The target is a DUF2262 domain-containing protein from unclassified Bacteroides, and the sequence shown may be one domain of it.

Target sequence: MKTIEQLTITDLNNVTEDKTVSIIVWEEECILSSAYFYKENKQIAPFFDKIKELLSWFDKSKAEIVQSINDKFIGTVQEWVAENNLQDTISEDDFCNSLSLSEIDFCIGDIDDEPLINIYLVCTPDYFLGHAICCYLKKENDEIKCNFVLEG

Starting binder sequence: MRRRLSAKDIRNYFFYLLMNGNEDKAVEFVLFVAEELGIDPDMDFEEFAYFLEEYFGVDLGPDEVRRLYEIFAEER

Modelled complex:
């Protein structure tokens, strides 16, 4: 299991061949699972530096990303907890602490475009009843652009 | 796996286009997917928003959905 700094071109080539690679991100084990190519030339090597830079940015941006997830989903989680349990409401801290990063995918197109990073999170406890949170992330200047999907 | 368009493949490409600022191409892809699924592209705004949610898993803000719908209505 490797850090982002220890990733090699061979590791990223394995991802493009549907061979998973485990790395440490957010101080946890995470799987680099897939790379999706939208150009005929399905070579990951030209994107190696951009991908490592993007992963490093992502690793350093946990607080902001988790906050964005909380802002999007806290109302939904509280509603689902109320509907399925007779317990107290869940706090924002409880929800944010429940999130675990599971998988990372890459969407890769033109060399002149930025790769898109897709992350998948699950909750413990399982507030979303088997659904994963999928986030499509892009860094633009000083801010993070996020789009969210519940998968499952 | 790679030979079929899965829901995940569809969603990933849509967001790749959208988040790289290619809204026209993203909407063109939505229209393509509707056609491939045999779904009538003559949708009003509410039907379009539902289609995005149901088939792309998308939950965009209403202003962004409205903007995409305007492009969609012009292209179909």
């Amino acid at each position: 299991m490797k850090t982002i700094e220890q990733l090699t071109i061979t590791d990223l080539n394995n991802v493009t061949e549907d061979k998973t690679v485990s790395i440490i991100v957010w101080e946890e084990e995470c799987i680099l699972s897939s790379a999706y190519f939208y150009k005929e030339n399905k070579q990951i090597a030209p994107f190696f530096d951009k991908i490592k830079e993007l992963l490093s940015w992502f690793d350093k941006s946990k607080a902001e990303i988790v906050q964005s997830i909380n802002d999007k989903f806290i109302g939904t989680v509280q509603e689902w907890v109320a509907e399925n349990n007779l317990q107290d409401t869940i706090s924002e801290d409880d929800f944010c602490n429940s999130l675990s990063l599971s998988e990372i995918d890459f969407c890769i197109g033109d060399i002149d475009d930025e790769p898109l990073i897709n992350i998948y999170l699950v909750c413990t406890p399982d507030y979303f009843l088997g659904h994963a949170i999928c986030c499509y992330l892009k860094k633009e200047n000083d801010e993070i652009k996020c789009n969210f999907v519940l998968e499952g | 796996m790679r030979r079929r368009l899965s829901a995940k493949d569809i969603r990933n490409y849509f967001f790749y286009l959208l988040m790289n600022g290619n809204e026209d191409k993203a909407v063109e892809f939505v229209l393509f997917v509707a056609e491939e699924l045999g779904i009538d592209p003559d949708m009003d705004f509410e039907e379009f928003a539902y289609f995005l949610e149901e088939y792309f898993g998308v939950d965009l803000g209403p202003d962004e959905v409205r903007r995409l719908y305007e492009i969609f209505a012009e292209e179909r």

Every structure and every binding effect described here is calculated; none has been measured.

Real talk, are Arg2Lys, Lys8Tyr, Arg11Gln and Asn12Ser, made together, bad news for binding? No, the prediction is neutral: this variant comes out about level with the parent, meaning the best design so far, which for now is the starting one. Residue 2 lies in a loop and has no steady contact either way. The other three sit on helix 1. Lys8 forms a salt bridge with the target's Asp105, while Tyr8 hydrogen-bonds to Asp105 and Asn118 instead. Gln11 gives up Arg11's salt bridge with target Glu151 and hydrogen-bonds to Asn147. Ser12 trades hydrogen bonds to Asn118 and Tyr136 for one to Tyr38. The whole pose shifts, so perhaps new polar contacts make up for the lost charge pairs. The parent stays as it was.

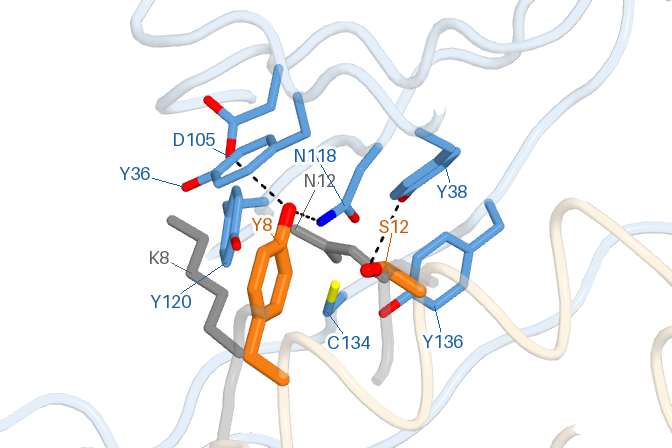
Lys8Tyr and Asn12Ser in close-up, old side chains gray and new ones orange, with target residues including Tyr36, Asp105, Asn118 and Tyr136 in blue. Here and below, any dashes link polar atoms that lie close in one sampled model; some don't hold up in repeat predictions, and the text doesn't count them.

If Arg2Lys and Asp9His were made, would binding to the target suffer? No, it is predicted to hold steady. Lys2, like Arg2, finds no steady partner. On helix 1, Asp9 makes only slight contact with the target's Tyr36, whereas His9 rests against it. An aromatic ring suits a tyrosine neighbor, but one extra contact may simply be too little to matter. The parent is unchanged.

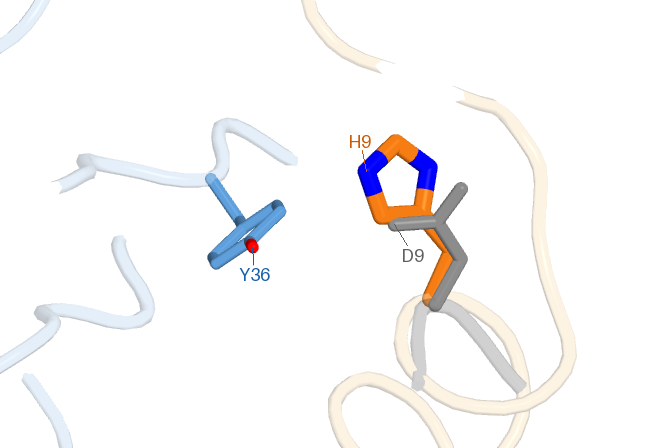
Asp9His in close-up, beside the target's Tyr36.

In which direction do Lys8Arg and Met19Leu push binding? Upward, by prediction, and plainly so. Both swaps are on helix 1. Lys8 pairs with target Asp105 alone; Arg8 forms salt bridges with Glu103, Asp105 and Glu151, and still rests against Tyr120. Leu19 keeps Leu116, Tyr136 and Lys138 but touches fewer target residues than Met19 did, so the contacts don't explain any benefit from that swap. The likelier reason for the gain is a positive charge that now serves three acids, though the two swaps are not separated. Both are kept, and this variant becomes the parent.

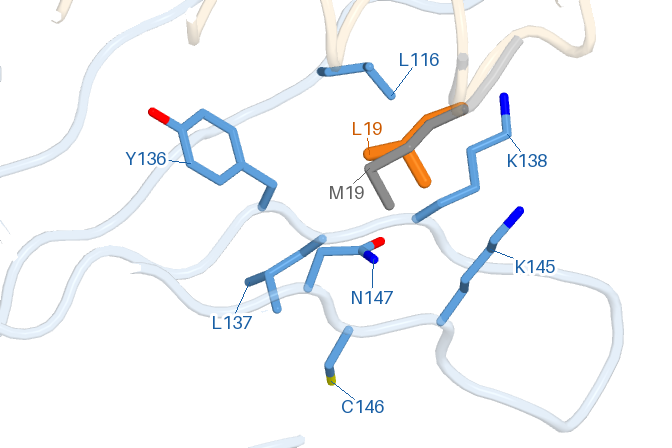
Met19Leu in close-up, with target residues including Leu116, Tyr136, Lys138 and Lys145.

If it isn't too much trouble, could you let me know whether Phe15Tyr, Tyr16Gln, Phe56Val and Val58Asp are likely to hurt the interaction with the target? Yes, they are predicted to hurt it badly. The model doesn't settle on a trustworthy pose, so there are no new contacts to read. In the parent, helix 1's Phe15 lies against target Tyr136 and Asn147, and Tyr16 reaches Tyr38, Cys107, Ile108, Gly109 and Leu116. Phe56, on helix 3, and Val58, in a loop, have no steady contact. Losing the ring at 16 is a reasonable suspect, but four swaps came together. None is kept.

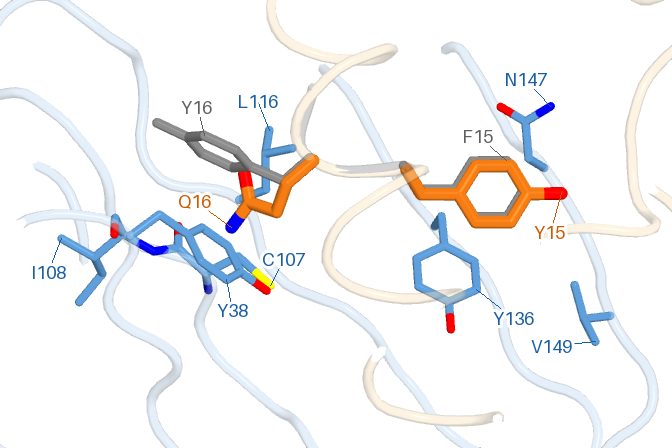
Tyr16Gln and Phe15Tyr in close-up, laid onto the earlier design's pose, with target residues including Tyr38, Cys107, Leu116 and Tyr136.

Do Asp9Glu and Tyr16Gln reduce binding to the target? Yes, the model expects a plain reduction. Glu9 gains a contact with the target's Tyr36. Gln16 holds on to Cys107, Leu116 and the hydrogen bond to Asp113, but loses Tyr38, Ile108 and Gly109, including the hydrogen bond to Gly109's backbone. Glutamine is smaller than tyrosine and has no ring, which probably leaves this spot underfilled. The parent stands.

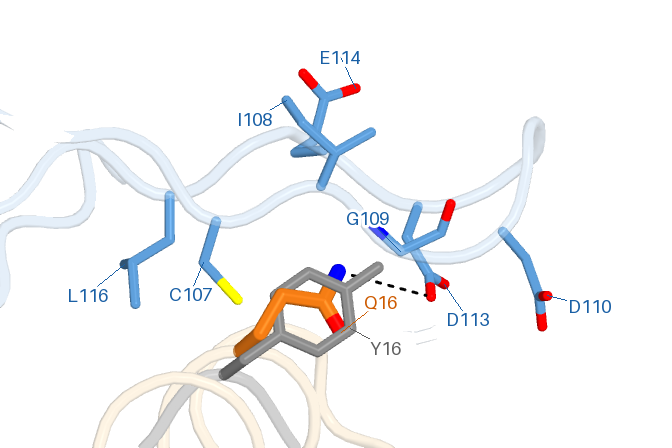
Tyr16Gln in close-up, with target residues including Cys107, Gly109, Asp113 and Leu116.

If Arg11Glu, Phe15Leu, Tyr16Phe and Gly57Asn went into the binder, would the complex with the target be more or less stable? Far less stable, according to the prediction, and again no reliable pose emerges. Before the swaps, Arg11 on helix 1 pairs with target Glu151 and hydrogen-bonds to Tyr136. Phe15 and Tyr16 fill their places further along the helix, and Gly57, in a loop, makes only slight contact with Val149. Glu11 would set a negative charge near another negative charge, a likely problem, though the group can't be untangled. The parent carries on unchanged.

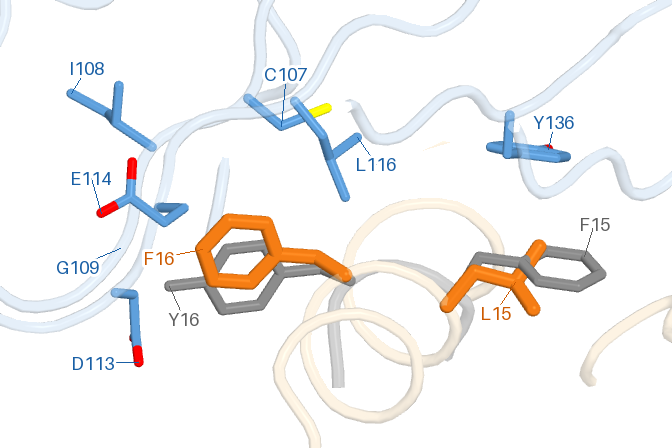
Tyr16Phe and Phe15Leu in close-up, with target residues including Cys107, Gly109, Asp113 and Tyr136.

Real talk, are Asn12Ser, Tyr13Phe, Phe15Gln and Leu19Glu bad news for binding? Yes, binding is predicted to suffer heavily, with no dependable pose to inspect. All four positions are on helix 1 and all touch the target in the parent: Asn12 hydrogen-bonds to Tyr136, Tyr13 meets Tyr38, Phe15 lies against Tyr136 and Asn147, and Leu19 sits on Leu116, Tyr136 and Lys138. Glu19 would bring a charge to a spot where leucine makes greasy contact with Leu116, which may be part of the trouble. Nothing is carried forward.

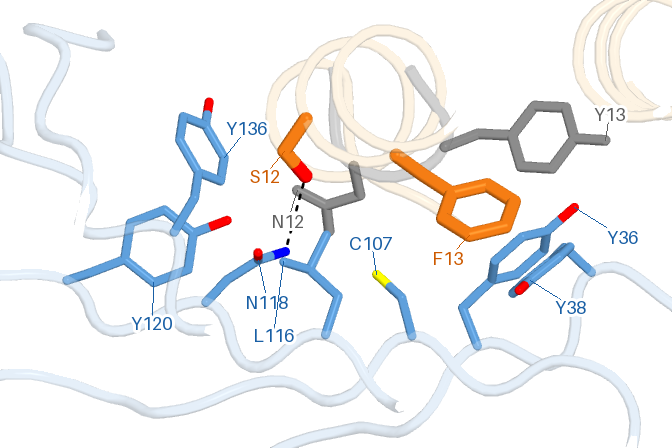
Asn12Ser and Tyr13Phe in close-up, with target residues including Tyr36, Tyr38, Cys107 and Tyr136.

If Asp9Asn and Tyr16Ile were made, would binding to the target suffer? Yes, a plain loss is predicted. Asn9 makes the same slight contact with the target's Tyr36 as Asp9 does. Ile16 keeps Tyr38, Cys107 and Ile108 and adds Tyr36, but loses Gly109 and Leu116 along with both hydrogen bonds, to Gly109's backbone and to Asp113. Isoleucine is greasy enough, but it has no hydroxyl to make those bonds, and that probably counts against it. The parent stays.

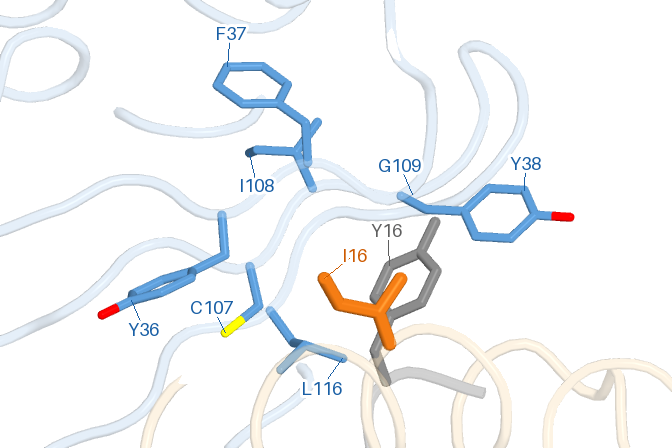
Tyr16Ile in close-up, with target residues including Tyr38, Cys107, Gly109 and Leu116.

In which direction do Asp9Glu, Asn12Ala, Leu17Phe and Phe56Val push binding? Upward, the model predicts, by a plain step. On helix 1, Glu9 now rests against the target's Tyr36. Ala12 gives up a hydrogen bond to Tyr136 and settles against Tyr36 and Cys107. Leu17 has no steady contact, while Phe17 reaches Tyr38. Residue 56 is idle before and after. Some contacts are lost, among them the salt bridge from the binder's Asp59 to Lys72, so the gain perhaps comes from more greasy and aromatic contact around Tyr36 and Tyr38. No single swap can claim it. All four are kept in the new parent.

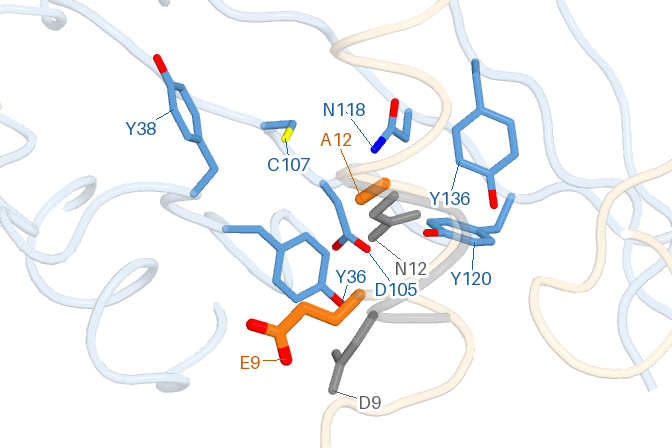
Asn12Ala and Asp9Glu in close-up, with target residues including Tyr36, Tyr38, Cys107 and Tyr136.

If it isn't too much trouble, could you let me know whether Arg8Phe and Phe17Trp are likely to hurt the interaction with the target? Yes, the predicted harm is large. Phe8 touches more residues than before, among them Ala35, Asn118 and Tyr136, but the salt bridges to the target's Glu103 and Glu151 are gone. Trp17 moves from Tyr38 to Tyr36. The likely lesson is that a greasy ring can't replace a positive charge among acids, though Trp17 may share the blame. The parent is unchanged.

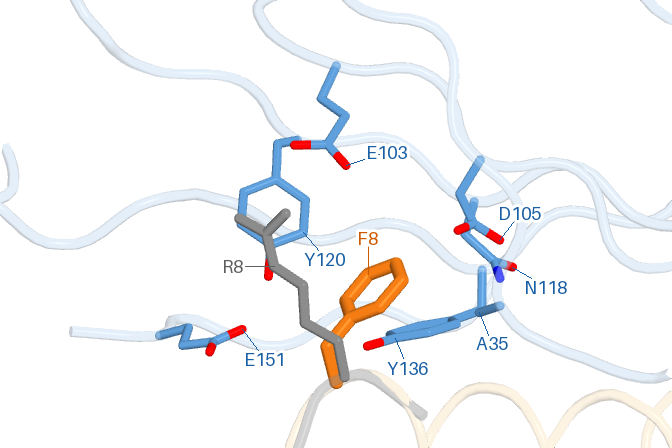
Arg8Phe in close-up, with target residues including Glu103, Asp105, Tyr120 and Glu151.

Do Arg8Tyr, Glu9Gln, Tyr13Met and Leu19Met reduce binding to the target? Yes, a plain reduction is expected. Tyr8 keeps a hydrogen bond to target Glu151 but no salt bridge. Gln9 still meets Tyr36. Met13 touches only Tyr38, where Tyr13 also reaches Tyr36, Phe37 and Cys107. Met19 actually gains contacts, with Leu137, Cys146 and Asn147. The loss of charge at 8 is one plausible cause among several. The parent holds its place.

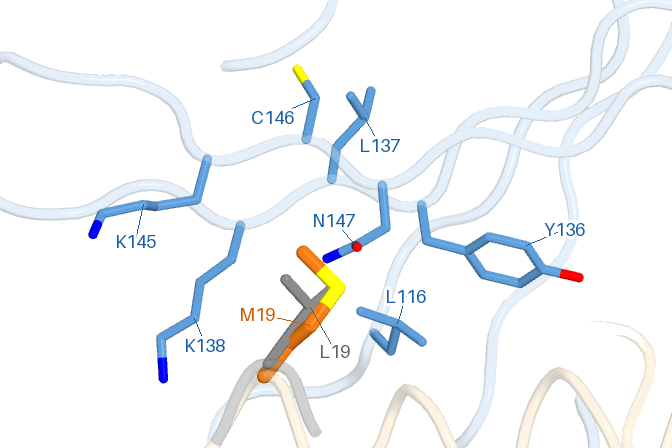
Leu19Met in close-up, with target residues including Leu116, Tyr136, Lys138 and Lys145.

If Glu9Met, Arg11Tyr, Leu19Asn and Asn20Phe went into the binder, would the complex with the target be more or less stable? Much less stable, by prediction, and the model finds no pose it trusts. In the parent, Glu9 rests against target Tyr36, Arg11 pairs with Glu151, Leu19 covers Leu116 and Tyr136, and Asn20 hydrogen-bonds to Lys138. Tyr11 can't supply the positive charge that Glu151 faces, which may matter, but the swaps are not separated. None is kept.

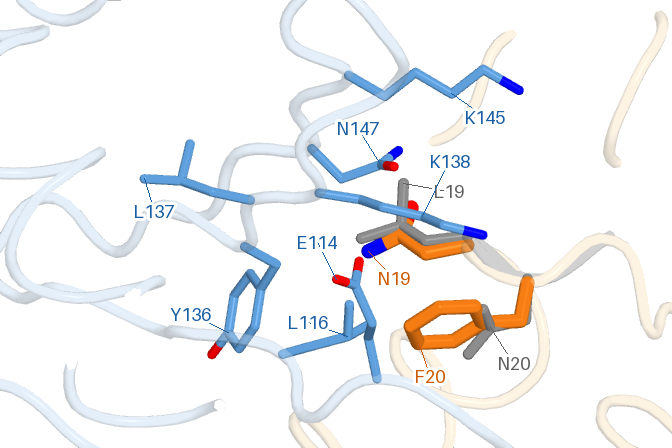
Leu19Asn and Asn20Phe in close-up, laid onto the earlier design's pose, with target residues including Leu116, Tyr136, Lys138 and Lys145.

Real talk, are Glu9Tyr, Phe15Tyr, Glu23Asp and Val58Asn bad news for binding? No, good news: binding is predicted to rise plainly. Tyr9 stays against the target's Tyr36 and its side chain adds hydrogen bonds to the backbone of Phe37 and Lys39. Tyr15 keeps the same neighbors as Phe15: Tyr136, Asn147 and Val149. Residue 23, on helix 2, has no steady contact, and loop residue 58 loses a slight one. Nearby, the side chain of Tyr13 gains hydrogen bonds to the backbone of Tyr36, Tyr38 and Ile108. Tyr9, being both aromatic and polar, probably helps, though credit is shared. All four swaps go into the new parent.

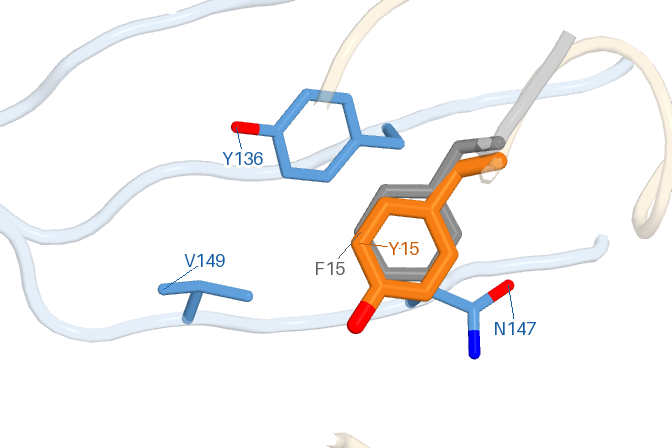
Phe15Tyr in close-up, with the target's Tyr136, Asn147 and Val149.

If Tyr9Asp, Tyr13Val, Leu31Ile and Ile71Val were made, would binding to the target suffer? Yes, severely, according to the model. Asp9 still touches target Tyr36 but loses the hydrogen bonds to Phe37 and Lys39. Val13 keeps only Tyr36 and Tyr38, without any of Tyr13's four hydrogen bonds to the target's backbone. Residues 31 and 71, on helices 2 and 4, have no steady contact. Valine and aspartate are both smaller than tyrosine and lack its ring, which likely explains much of the drop. The parent remains.

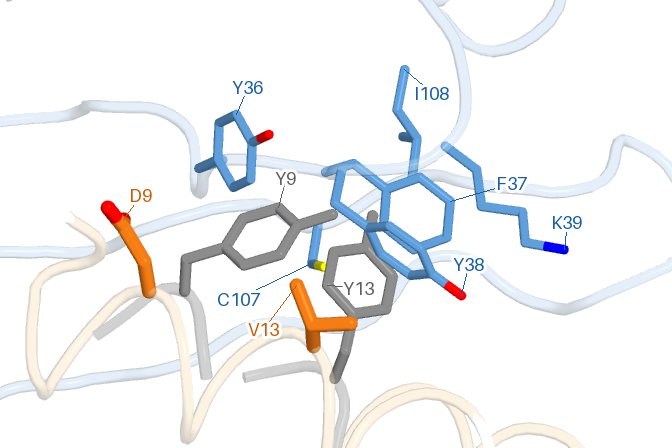
Tyr13Val and Tyr9Asp in close-up, with target residues including Tyr36, Phe37, Lys39 and Ile108.

In which direction do Arg8Lys, Arg11Val, Leu19Asn and Asn20Glu push binding? Downward, and the predicted fall is large, with no pose solid enough to read. Arg8 and Arg11 both pair with target Glu151 in the parent, Leu19 fills a broad patch from Leu116 to Cys146, and Asn20 hydrogen-bonds to Lys138. Lys8 keeps its charge, but Val11 has none to offer Glu151, a probable weakness in a variant with several. The parent is left alone.

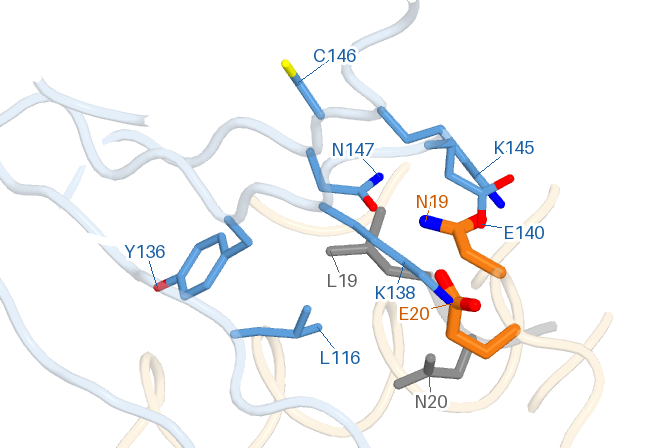
Leu19Asn and Asn20Glu in close-up, laid onto the earlier design's pose, with target residues including Leu116, Tyr136, Lys138 and Lys145.

If it isn't too much trouble, could you let me know whether Arg11Glu, Tyr15His, Phe17Ile and Glu28Asp are likely to hurt the interaction with the target? Yes, they are predicted to hurt it a great deal. Glu11 still touches target Tyr136 and Val149, but it now sits near Glu151 with the same charge, so repulsion is the likeliest reason. His15 keeps Tyr15's neighbors and adds a hydrogen bond to Asn147. Ile17 loses Tyr38, and residue 28, on helix 2, is idle throughout. The pose also shifts, which blurs the comparison. Nothing is kept.

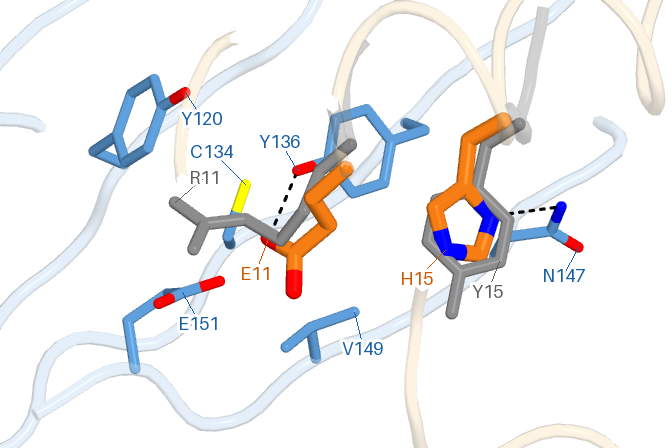
Arg11Glu and Tyr15His in close-up, with target residues including Tyr136, Asn147, Val149 and Glu151.

Do Tyr13Phe, Tyr16Leu, Phe17Ser and Leu19Glu reduce binding to the target? Yes, the model expects a large reduction and gives no trustworthy pose. In the parent, Tyr13's side chain hydrogen-bonds to the target's backbone at four residues, Tyr16 rests against Cys107, Gly109 and Leu116, Phe17 meets Tyr38, and Leu19 covers Leu116 and Tyr136. Phe13 has no hydroxyl for those bonds, a likely cost, though any of the four swaps could be contributing. The parent stays as it was.

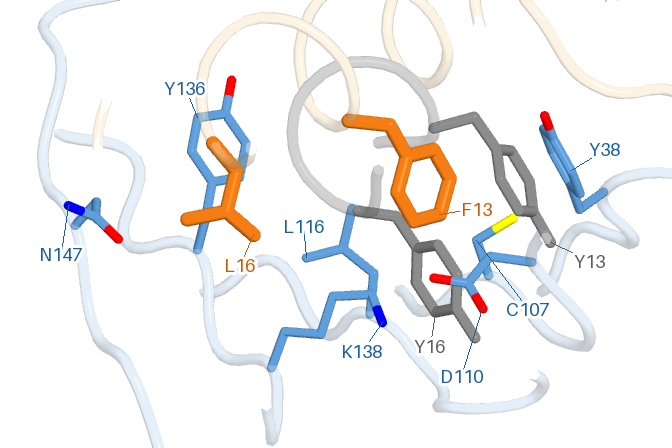
Tyr13Phe and Tyr16Leu in close-up, with target residues including Tyr38, Cys107, Leu116 and Tyr136.

That leaves the variant with Glu9Tyr, Phe15Tyr, Glu23Asp and Val58Asn, built on the earlier kept swaps, as the best design overall. It is predicted to bind far better than the starting one.

Final binder sequence: MRRRLSARYIRAYFYYFLLNGNDDKAVEFVLFVAEELGIDPDMDFEEFAYFLEEYVGNDLGPDEVRRLYEIFAEER

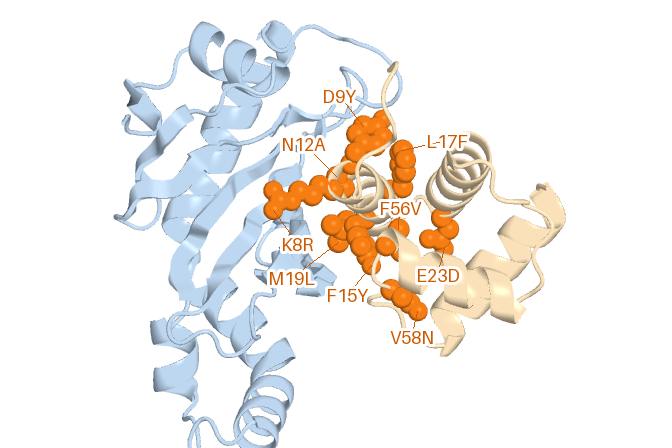
The whole final complex, target pale blue and binder pale orange, with the side chains that differ from the start shown as orange spheres.

So what does this target want from a binder? The predictions favor one helix, residues 8 to 20, carrying most of the interface. Position 8 wants a positive charge facing Glu103 and Glu151, and arginine is the best supported choice; Phe8 and Tyr8 both appear in variants that lose to it. Position 11 also favors arginine, beside Glu151. Glutamate there is the swap to avoid, since both variants carrying it fall far behind.

Positions 13 and 16 favor tyrosine. Every replacement tried at either one comes in a losing variant, always with company, so the pattern is stronger than any single case. Position 9 tolerates several side chains, but tyrosine, which meets Tyr36 and bonds to the nearby backbone, is in the best design. Position 12 seems to accept a small residue such as alanine. Position 15 suits an aromatic ring, and position 17 favors phenylalanine against Tyr38.

Position 19 favors a greasy side chain, with leucine in the best design; asparagine and glutamate appear only in variants that fall far behind. Asn20, bonded to Lys138, is best left alone on present evidence. Because nearly all these swaps were made in groups, each preference is a good first guess to test one swap at a time.